The target is a fragment of dystrophin from Pancrustacea, a protein that links the muscle cytoskeleton to the cell membrane. The site runs along neighboring helices, where a leucine-rich strip is bordered by charged side chains, many of them basic.

Target sequence: MAVIKYAYAHKQDIIVKPVDLQSEIETHRVVYDRLDGTGRKLLGSLTSQEDAVMLQRRLDEMNQRWNNLKSKSIAIRNRLENNSEHWNALLLSLRELTEWVIRKDTELSTLGVGPVRGDAASLQKQLDDHKAFRRQLEDKRPIVESNLLSGRQYIASEPPVSDTSDTEAAHDTDSRYMSAEEQSRELTRSIRREVGKLSEQWNNLIDRSDNWKHRLDEYMTVSSLHTCI

Starting minibinder, 86 residues: MTSDEAIREIREILDESPDSPEARELRAALDEAAALYERAKRSGRLEDYRRYLKAMKKAIFKFVDFAESQLPESPIERYEREVEGY

The predicted pose of the binder on its target:
Amino acid sequence: MAVIKYAYAHKQDIIVKPVDLQSEIETHRVVYDRLDGTGRKLLGSLTSQEDAVMLQRRLDEMNQRWNNLKSKSIAIRNRLENNSEHWNALLLSLRELTEWVIRKDTELSTLGVGPVRGDAASLQKQLDDHKAFRRQLEDKRPIVESNLLSGRQYIASEPPVSDTSDTEAAHDTDSRYMSAEEQSRELTRSIRREVGKLSEQWNNLIDRSDNWKHRLDEYMTVSSLHTCI
Amino acid sequence: MTSDEAIREIREILDESPDSPEARELRAALDEAAALYERAKRSGRLEDYRRYLKAMKKAIFKFVDFAESQLPESPIERYEREVEGY
């Protein structure tokens, strides 16, 4: 636990991914099974009972080391998959924030579409509506910025994704390994996409809210001139 | 398994394996055992078969040495060494 968290959080150039562990274990499993099988057959080639006992002990010791390696690798894989669930939760959060921003963008269009006319009560209502709308944006800003930061940190910790996907699809002989690797690549693409979408939509919403305030202020200026005479 | 089968199976494994000190030692011991086996078959002498069996025993235990050398380092031990080495 601590070693994996430390390496992932503090030394981004040394990252152990579940797909790399799974591929390495499967490659060595085939070799190990063949060596163990041949070793067990060689017991019958020894003429001394003492030699056969010695060989059996060596083979059993090797098997125990192999089983220990498998158990450690499974434990590491499980820890890395839990980290993946955290980043999937971030992806969901980014999507939900984008939906909130889109709904506010629609609300702004409804609030800001009405005529800006010389009735003082109507103008004051629009100013009050803008103030309440802006407060909602400012209340949400810390959550939006925190999620964007987390997403950008994830993206910076991953190598570029697009370089390998096409060649692996063309030579797929081990779909189990590519499935896990494909999941990691898709998560990275999804986080990159959603960070870009939320950032763009949020900035646009802020700009539109500022423009609405600017239009109200301009009308106040013109309205003030008319009231003079 | 027969002597011919054992020698053949170990050779097939070596042919598919990367070069290593253990692989070279095993191949040398196996080749000596194979040569002694062919000699024993030609002569039919019991002493020649005894020399073969001694050489083949040596090759079998070098096969285990080779097999142990092929076990991978644990991924977590390798990872910890690389992290702690900095």
């Amino acid at each position: 636990m601590a070693v994996i968290k430390y390496a992932y959080a503090h030394k981004q150039d040394i990252i152990v991914k579940p797909v790399d562990l799974q591929s390495e274990i499967e490659t060595h499993r085939v070799v190990y099974d063949r060596l163990d099988g041949t070793g067990r057959k060689l017991l019958g080639s020894l003429t001394s009972q003492e030699d056969a006992v010695m060989l059996q002990r060596r083979l059993d010791e090797m098997n125990q080391r192999w089983n220990n390696l498998k158990s450690k690798s499974i434990a590491i894989r499980n820890r890395l998959e839990n980290n993946s669930e955290h980043w999937n939760a971030l992806l969901l959060s980014l999507r939900e924030l984008t939906e909130w921003v889109i709904r506010k963008d629609t609300e702004l269009s409804t609030l800001g579409v009405g005529p800006v006319r010389g009735d003082a009560a109507s103008l004051q209502k629009q100013l009050d509506d803008h103030k309440a709308f802006r407060r909602q944006l400012e209340d949400k800003r810390p959550i939006v910025e925190s999620n964007l930061l987390s997403g950008r940190q994830y993206i910076a910790s991953e190598p570029p994704v697009s370089d390998t996907s096409d060649t692996e699809a063309a030579h797929d002989t081990d779909s189990r390994y590519m499935s896990a690797e494909e999941q990691s690549r898709e998560l990275t693409r999804s986080i990159r996409r959603e960070v870009g979408k939320l950032s763009e939509q949020w900035n646009n919403l802020i700009d539109r809210s500022d423009n609405w305030k600017h239009r109200l202020d301009e009308y106040m200026t013109v309205s003030s001139l008319h009231t003079c005479i | 398994m027969t002597s011919d089968e054992a020698i053949r199976e170990i050779r097939e494994i070596l042919d598919e394996s990367p070069d290593s000190p253990e692989a070279r030692e095993l191949r040398a011991a196996l080749d000596e055992a194979a040569a002694l086996y062919e000699r024993a078959k030609r002569s039919g002498r019991l002493e020649d078969y005894r020399r073969y069996l001694k050489a083949m025993k040596k090759a079998i235990f070098k096969f285990v040495d080779f097999a142990e050398s092929q076990l991978p380092e644990s991924p977590i031990e390798r990872y910890e060494r690389e992290v702690e080495g900095y």

At the outset, binder helix 3 lays Ile60, Phe61 and Phe63 across target Leu35, Leu42, Leu46 and Leu55. Helix 1 runs beside target Arg34, Thr38 and Lys41, while a loop and helix 4 continue along the site. Every structure and outcome here is computed, and none is measured in an assay.

## Step 1

The predicted effect of A6I+I76L+Y86F on binding is strongly favorable, and this variant becomes the current lead. In binder helix 1, Ile6 rests on target Leu42, which alanine only grazed, although binder Ile10 loses that contact. Binder Leu76 meets target Ile76 as its predecessor did, and the terminal Phe86 has no steady partner. These modest changes do not explain so large a gain.

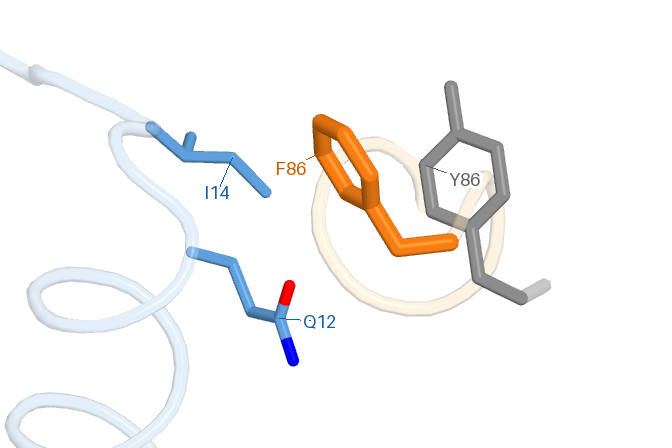
Y86F near target Gln12 and Ile14, with the old binder laid onto the new pose, the old side chain gray, the new one orange and target residues blue. Here and below, any dashes link polar atoms that lie close in one sampled model; the discussion ignores those that don't recur across predictions.

## Step 2

The E12W+F63K+P75Q variant shows essentially unchanged predicted binding and is not kept. Binder Phe63 covered target Leu35, Thr38 and Leu42; lysine stays against Thr38 and hydrogen-bonds to the Leu35 backbone. Its long aliphatic stem may partly stand in for the ring. Binder positions 12 and 75 are peripheral before and after.

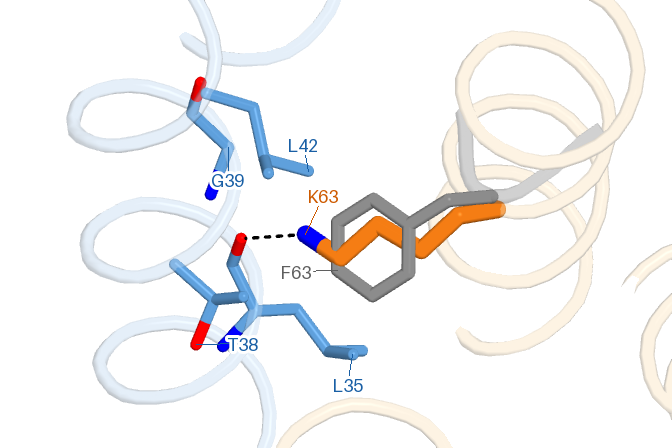
F63K beside target Leu35, Thr38, Gly39 and Leu42.

## Step 3

The model says I13F+F63E+R78I greatly weakens the interface, so the lead stands. The variant cannot be placed reliably, leaving only the old contacts to reason from. Binder Ile13 and Phe63 shared target Leu35 and Thr38, while binder Arg78 was marginal. A carboxylate may suit that nonpolar patch less than lysine did, and a ring at position 13 may crowd it.

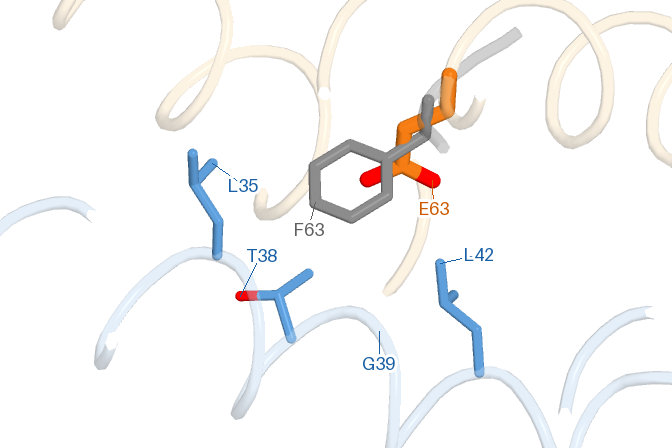
F63E laid onto the earlier pose, with target Leu35, Thr38, Gly39 and Leu42.

## Step 4

The computed effect of I60N+F66Y+E80K is strongly detrimental, and no dependable pose emerges. In the lead, binder Ile60 sits among target Leu42, Leu46 and Leu55, binder Phe66 touches target Leu35, and binder Glu80 has no steady partner. A polar amide among leucines is a plausible cause, though it is not tested alone.

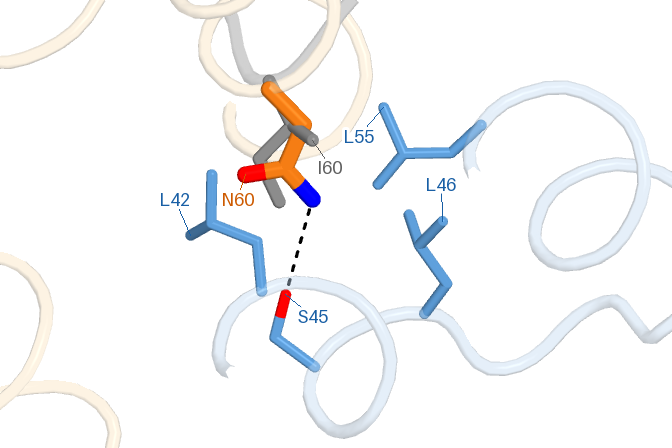
I60N among target Leu42, Ser45, Leu46 and Leu55.

## Step 5

The I13E+L71E+F86I variant shows poorer predicted binding. Binder Glu13 and Glu71 form salt bridges with target Arg34 and Arg65, respectively, and binder Ile86 reaches target Lys11. However, the binder's loop gives up the packing of Leu71 against target Tyr32, Met62 and Trp66. The new charge pairs apparently fail to repay the lost nonpolar contact.

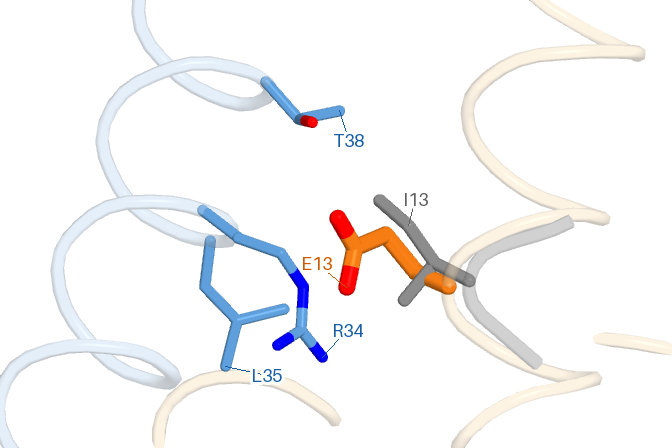
I13E beside target Arg34, Leu35 and Thr38.

## Step 6

According to the model, I13L+K57R+Y79R weakens the interface severely. Binder Leu13 retains the neighbors isoleucine had, and Arg57 preserves the salt bridge to target Asp51. In helix 4, binder Tyr79 lay against target Val16, whereas arginine meets target Asp166, and the binder shifts. Losing the tyrosine may matter most, since the other two keep their partners.

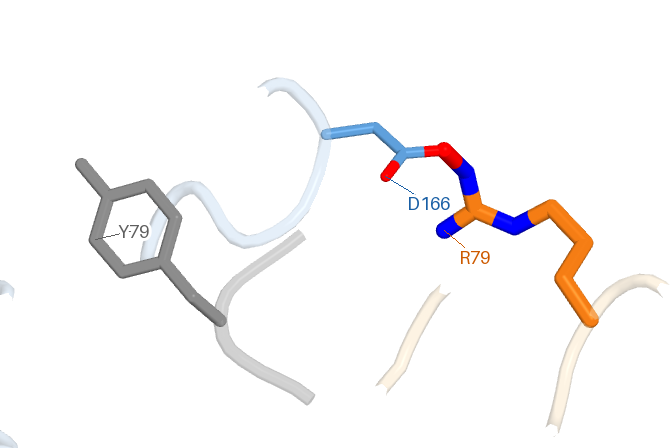
Y79R with target Asp166, the old binder laid onto the new pose.

## Step 7

The effect of M1W+E12I+Y79E on predicted binding is strongly detrimental, and the binder's placement becomes uncertain. Binder Met1 had leaned on target Lys41 and binder Tyr79 on target Val16, while binder Glu12 was hardly involved. Glutamate would be a poor replacement for a ring against valine, though the bulky tryptophan may also contribute.

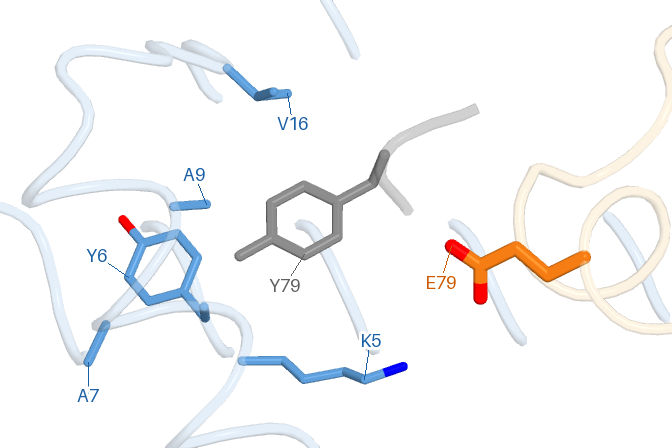
Y79E laid onto the earlier pose, near target Tyr6, Ala7 and Val16.

## Step 8

The E9D+E16F+D65P variant shows much poorer computed binding. Binder Glu9, Glu16 and Asp65 formed salt bridges with target Lys41, Arg34 and Arg58, respectively; all are lost, and the binder moves. Aspartate is probably too short to reach, phenylalanine has no charge, and proline may also distort helix 3.

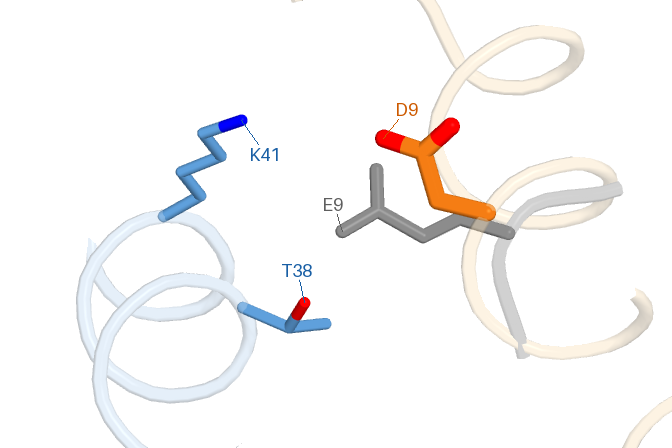
E9D beside target Thr38 and Lys41.

## Step 9

The model says I13A+R78D+F86I leaves the interface about as strong, and the lead is retained. Binder Ala13 gives up most of isoleucine's contact with target Arg34, Leu35 and Thr38, and binder Asp78 has no steady partner. Binder Ile86 finds target Asn83, and helix 1 gains packing elsewhere, which may compensate. A large side chain at position 13 thus appears dispensable.

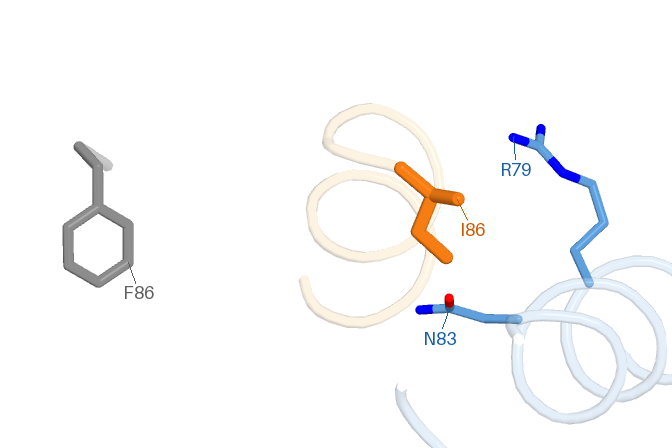
F86I near target Arg79 and Asn83, the old binder laid onto the new pose.

## Step 10

The modelled effect of M1F+Y79F+E82P on binding is detrimental. Binder Phe1 still touches target Lys41, but binder position 79 trades target Val16 for Tyr8. Binder Pro82 loses glutamate's faint contact with target Ile14 and Val16. Either the missing hydroxyl or a proline within helix 4 could unsettle this end.

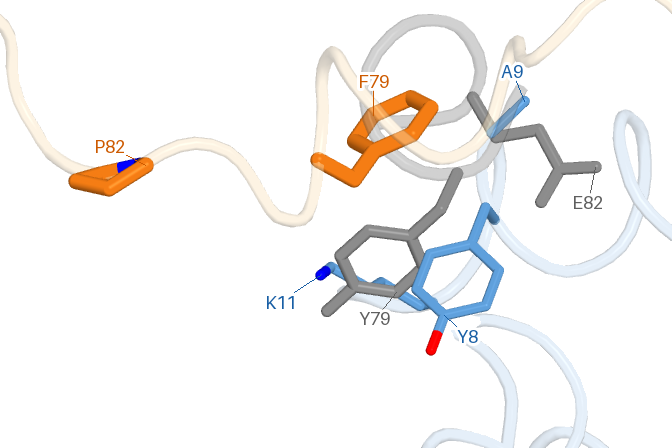
Y79F and E82P near target Tyr8, Ala9 and Lys11, the old binder laid onto the new pose.

## Step 11

The F66L+R78Y+Y79Q variant shows poorer binding in the prediction. None of the new side chains holds a steady contact, and the pose changes. Binder Phe66 had covered target Leu35 and binder Tyr79 target Val16, so removing those rings probably costs more than replacing the peripheral Arg78.

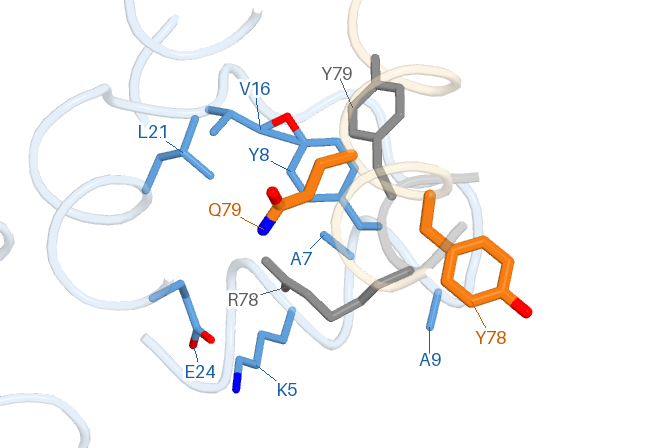
Y79Q and R78Y near target Val16, Leu21 and Glu24.

## Step 12

In the model, I13L+F61L+Y79F greatly weakens the interface, leaving no trustworthy pose. Each substitution is conservative, but together they alter contacts on three binder helices, including that of Phe61 with target Met54 and Leu55. Shape may matter as well as hydrophobicity, although the blame cannot be divided.

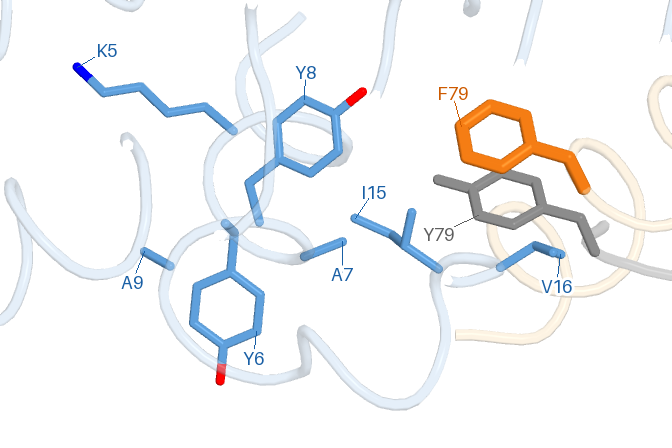
Y79F near target Tyr8, Ile15 and Val16.

## Step 13

The predicted effect of I6A+S74E+L76I on binding is favorable, making this the current lead. Two substitutions restore starting residues, while Phe86 carries forward. Binder Ala6 only brushes target Leu42, and binder Ile10 regains that contact. Binder position 76 moves from target Ile76 to Ile25, Leu69 and Lys72. Binder Glu74 has no steady partner, so any contribution is presumably indirect, perhaps through the seating of helix 4.

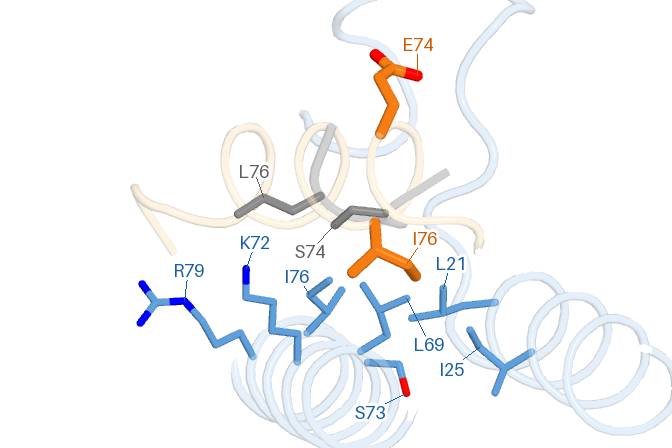
L76I and S74E near target Ile25, Leu69, Lys72 and Ile76.

## Step 14

The I13F+I60R+L71F variant shows far poorer predicted binding than the new lead and has no reliable placement. Arginine would bring charge where binder Ile60 nestles among target leucines. The phenylalanines may also crowd the places binder Ile13 and Leu71 occupy, beside target Leu35 and Trp66, respectively.

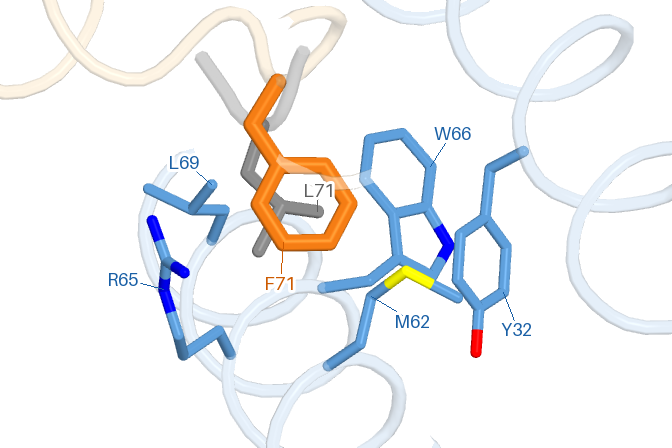
L71F among target Tyr32, Met62, Arg65, Trp66 and Leu69.

## Step 15

The model says K57A+F66Y+I76L leaves interface strength about the same, so the lead stays. Binder Ala57 loses the salt bridge to target Asp51, which binder Phe61 now touches. Binder Tyr66 still covers target Leu35, and binder Leu76 keeps target Ile25 and Leu69. That salt bridge seems expendable when the surrounding packing survives.

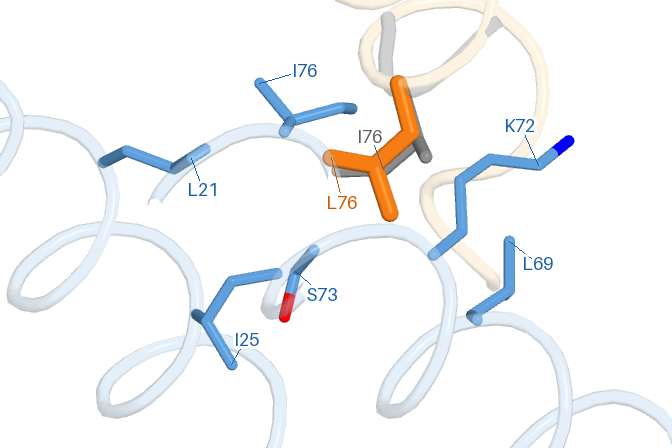
I76L near target Ile25, Leu69, Lys72 and Ser73.

## Step 16

The computed effect of I13Y+Y79K+E84W on binding is strongly detrimental. Binder Tyr13 adds hydrogen bonds to target Thr38 and the Arg34 backbone, but the pose shifts. In the lead, binder Tyr79 lies against target Val16, Leu21 and Ile76 and hydrogen-bonds to Glu24; lysine keeps none of this. Binder Trp84 also loses a backbone hydrogen bond with target Arg79. The helix 4 losses plausibly dominate.

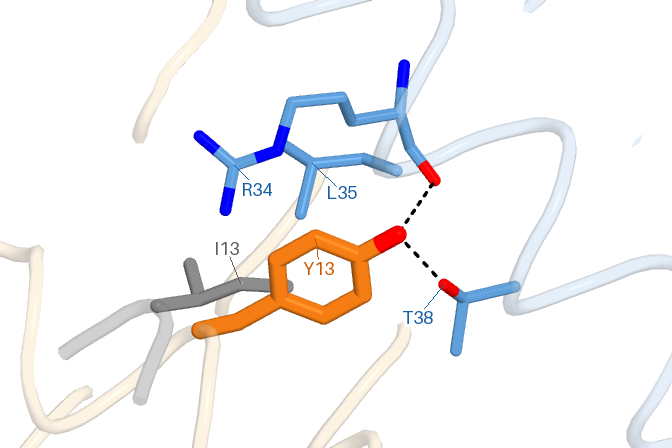
I13Y beside target Arg34, Leu35 and Thr38.

## What this target wants

The best design comes from step 13: MTSDEAIREIREILDESPDSPEARELRAALDEAAALYERAKRSGRLEDYRRYLKAMKKAIFKFVDFAESQLPEEPIERYEREVEGF

It differs from the start only by S74E+Y86F, yet its predicted binding is far better and its interface is confidently modelled. Neither substitution is tested alone. Helix 4 now engages more extensively, and binder Phe86 lies against target Arg79, Leu80 and Asn83.

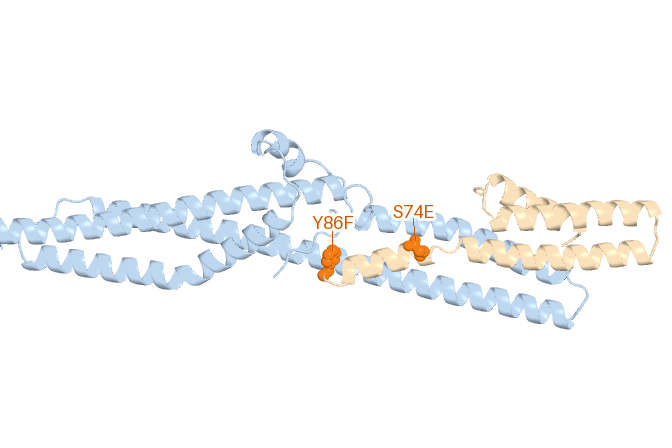
The final complex, with the target pale blue, the binder pale orange and the side chains changed by S74E+Y86F as orange spheres.

The predictions favor a nonpolar center on the binder: Ile60 and Phe61 against the target's leucine strip, and Leu71 against target Tyr32, Met62 and Trp66. They also favor tyrosine at binder position 79, where every replacement occurs in a poorer variant. Along the rim, they favor acidic binder residues at 9, 16 and 65, long enough to reach target Lys41, Arg34 and Arg58. Because substitutions always come in groups, these assignments remain inferences.

There is some latitude on the binder: lysine at 63, alanine at 57, tyrosine at 66 and leucine at 76 each appear without a net predicted cost. Position 13 accepts isoleucine or alanine, while variants carrying leucine, glutamate or an aromatic ring there all fare worse. The predictions disfavor polar or charged residues at 60, glutamate at 63 or 71, and proline within the contacting helices. Above all, they favor preserving fitted nonpolar contacts over trading them for new salt bridges.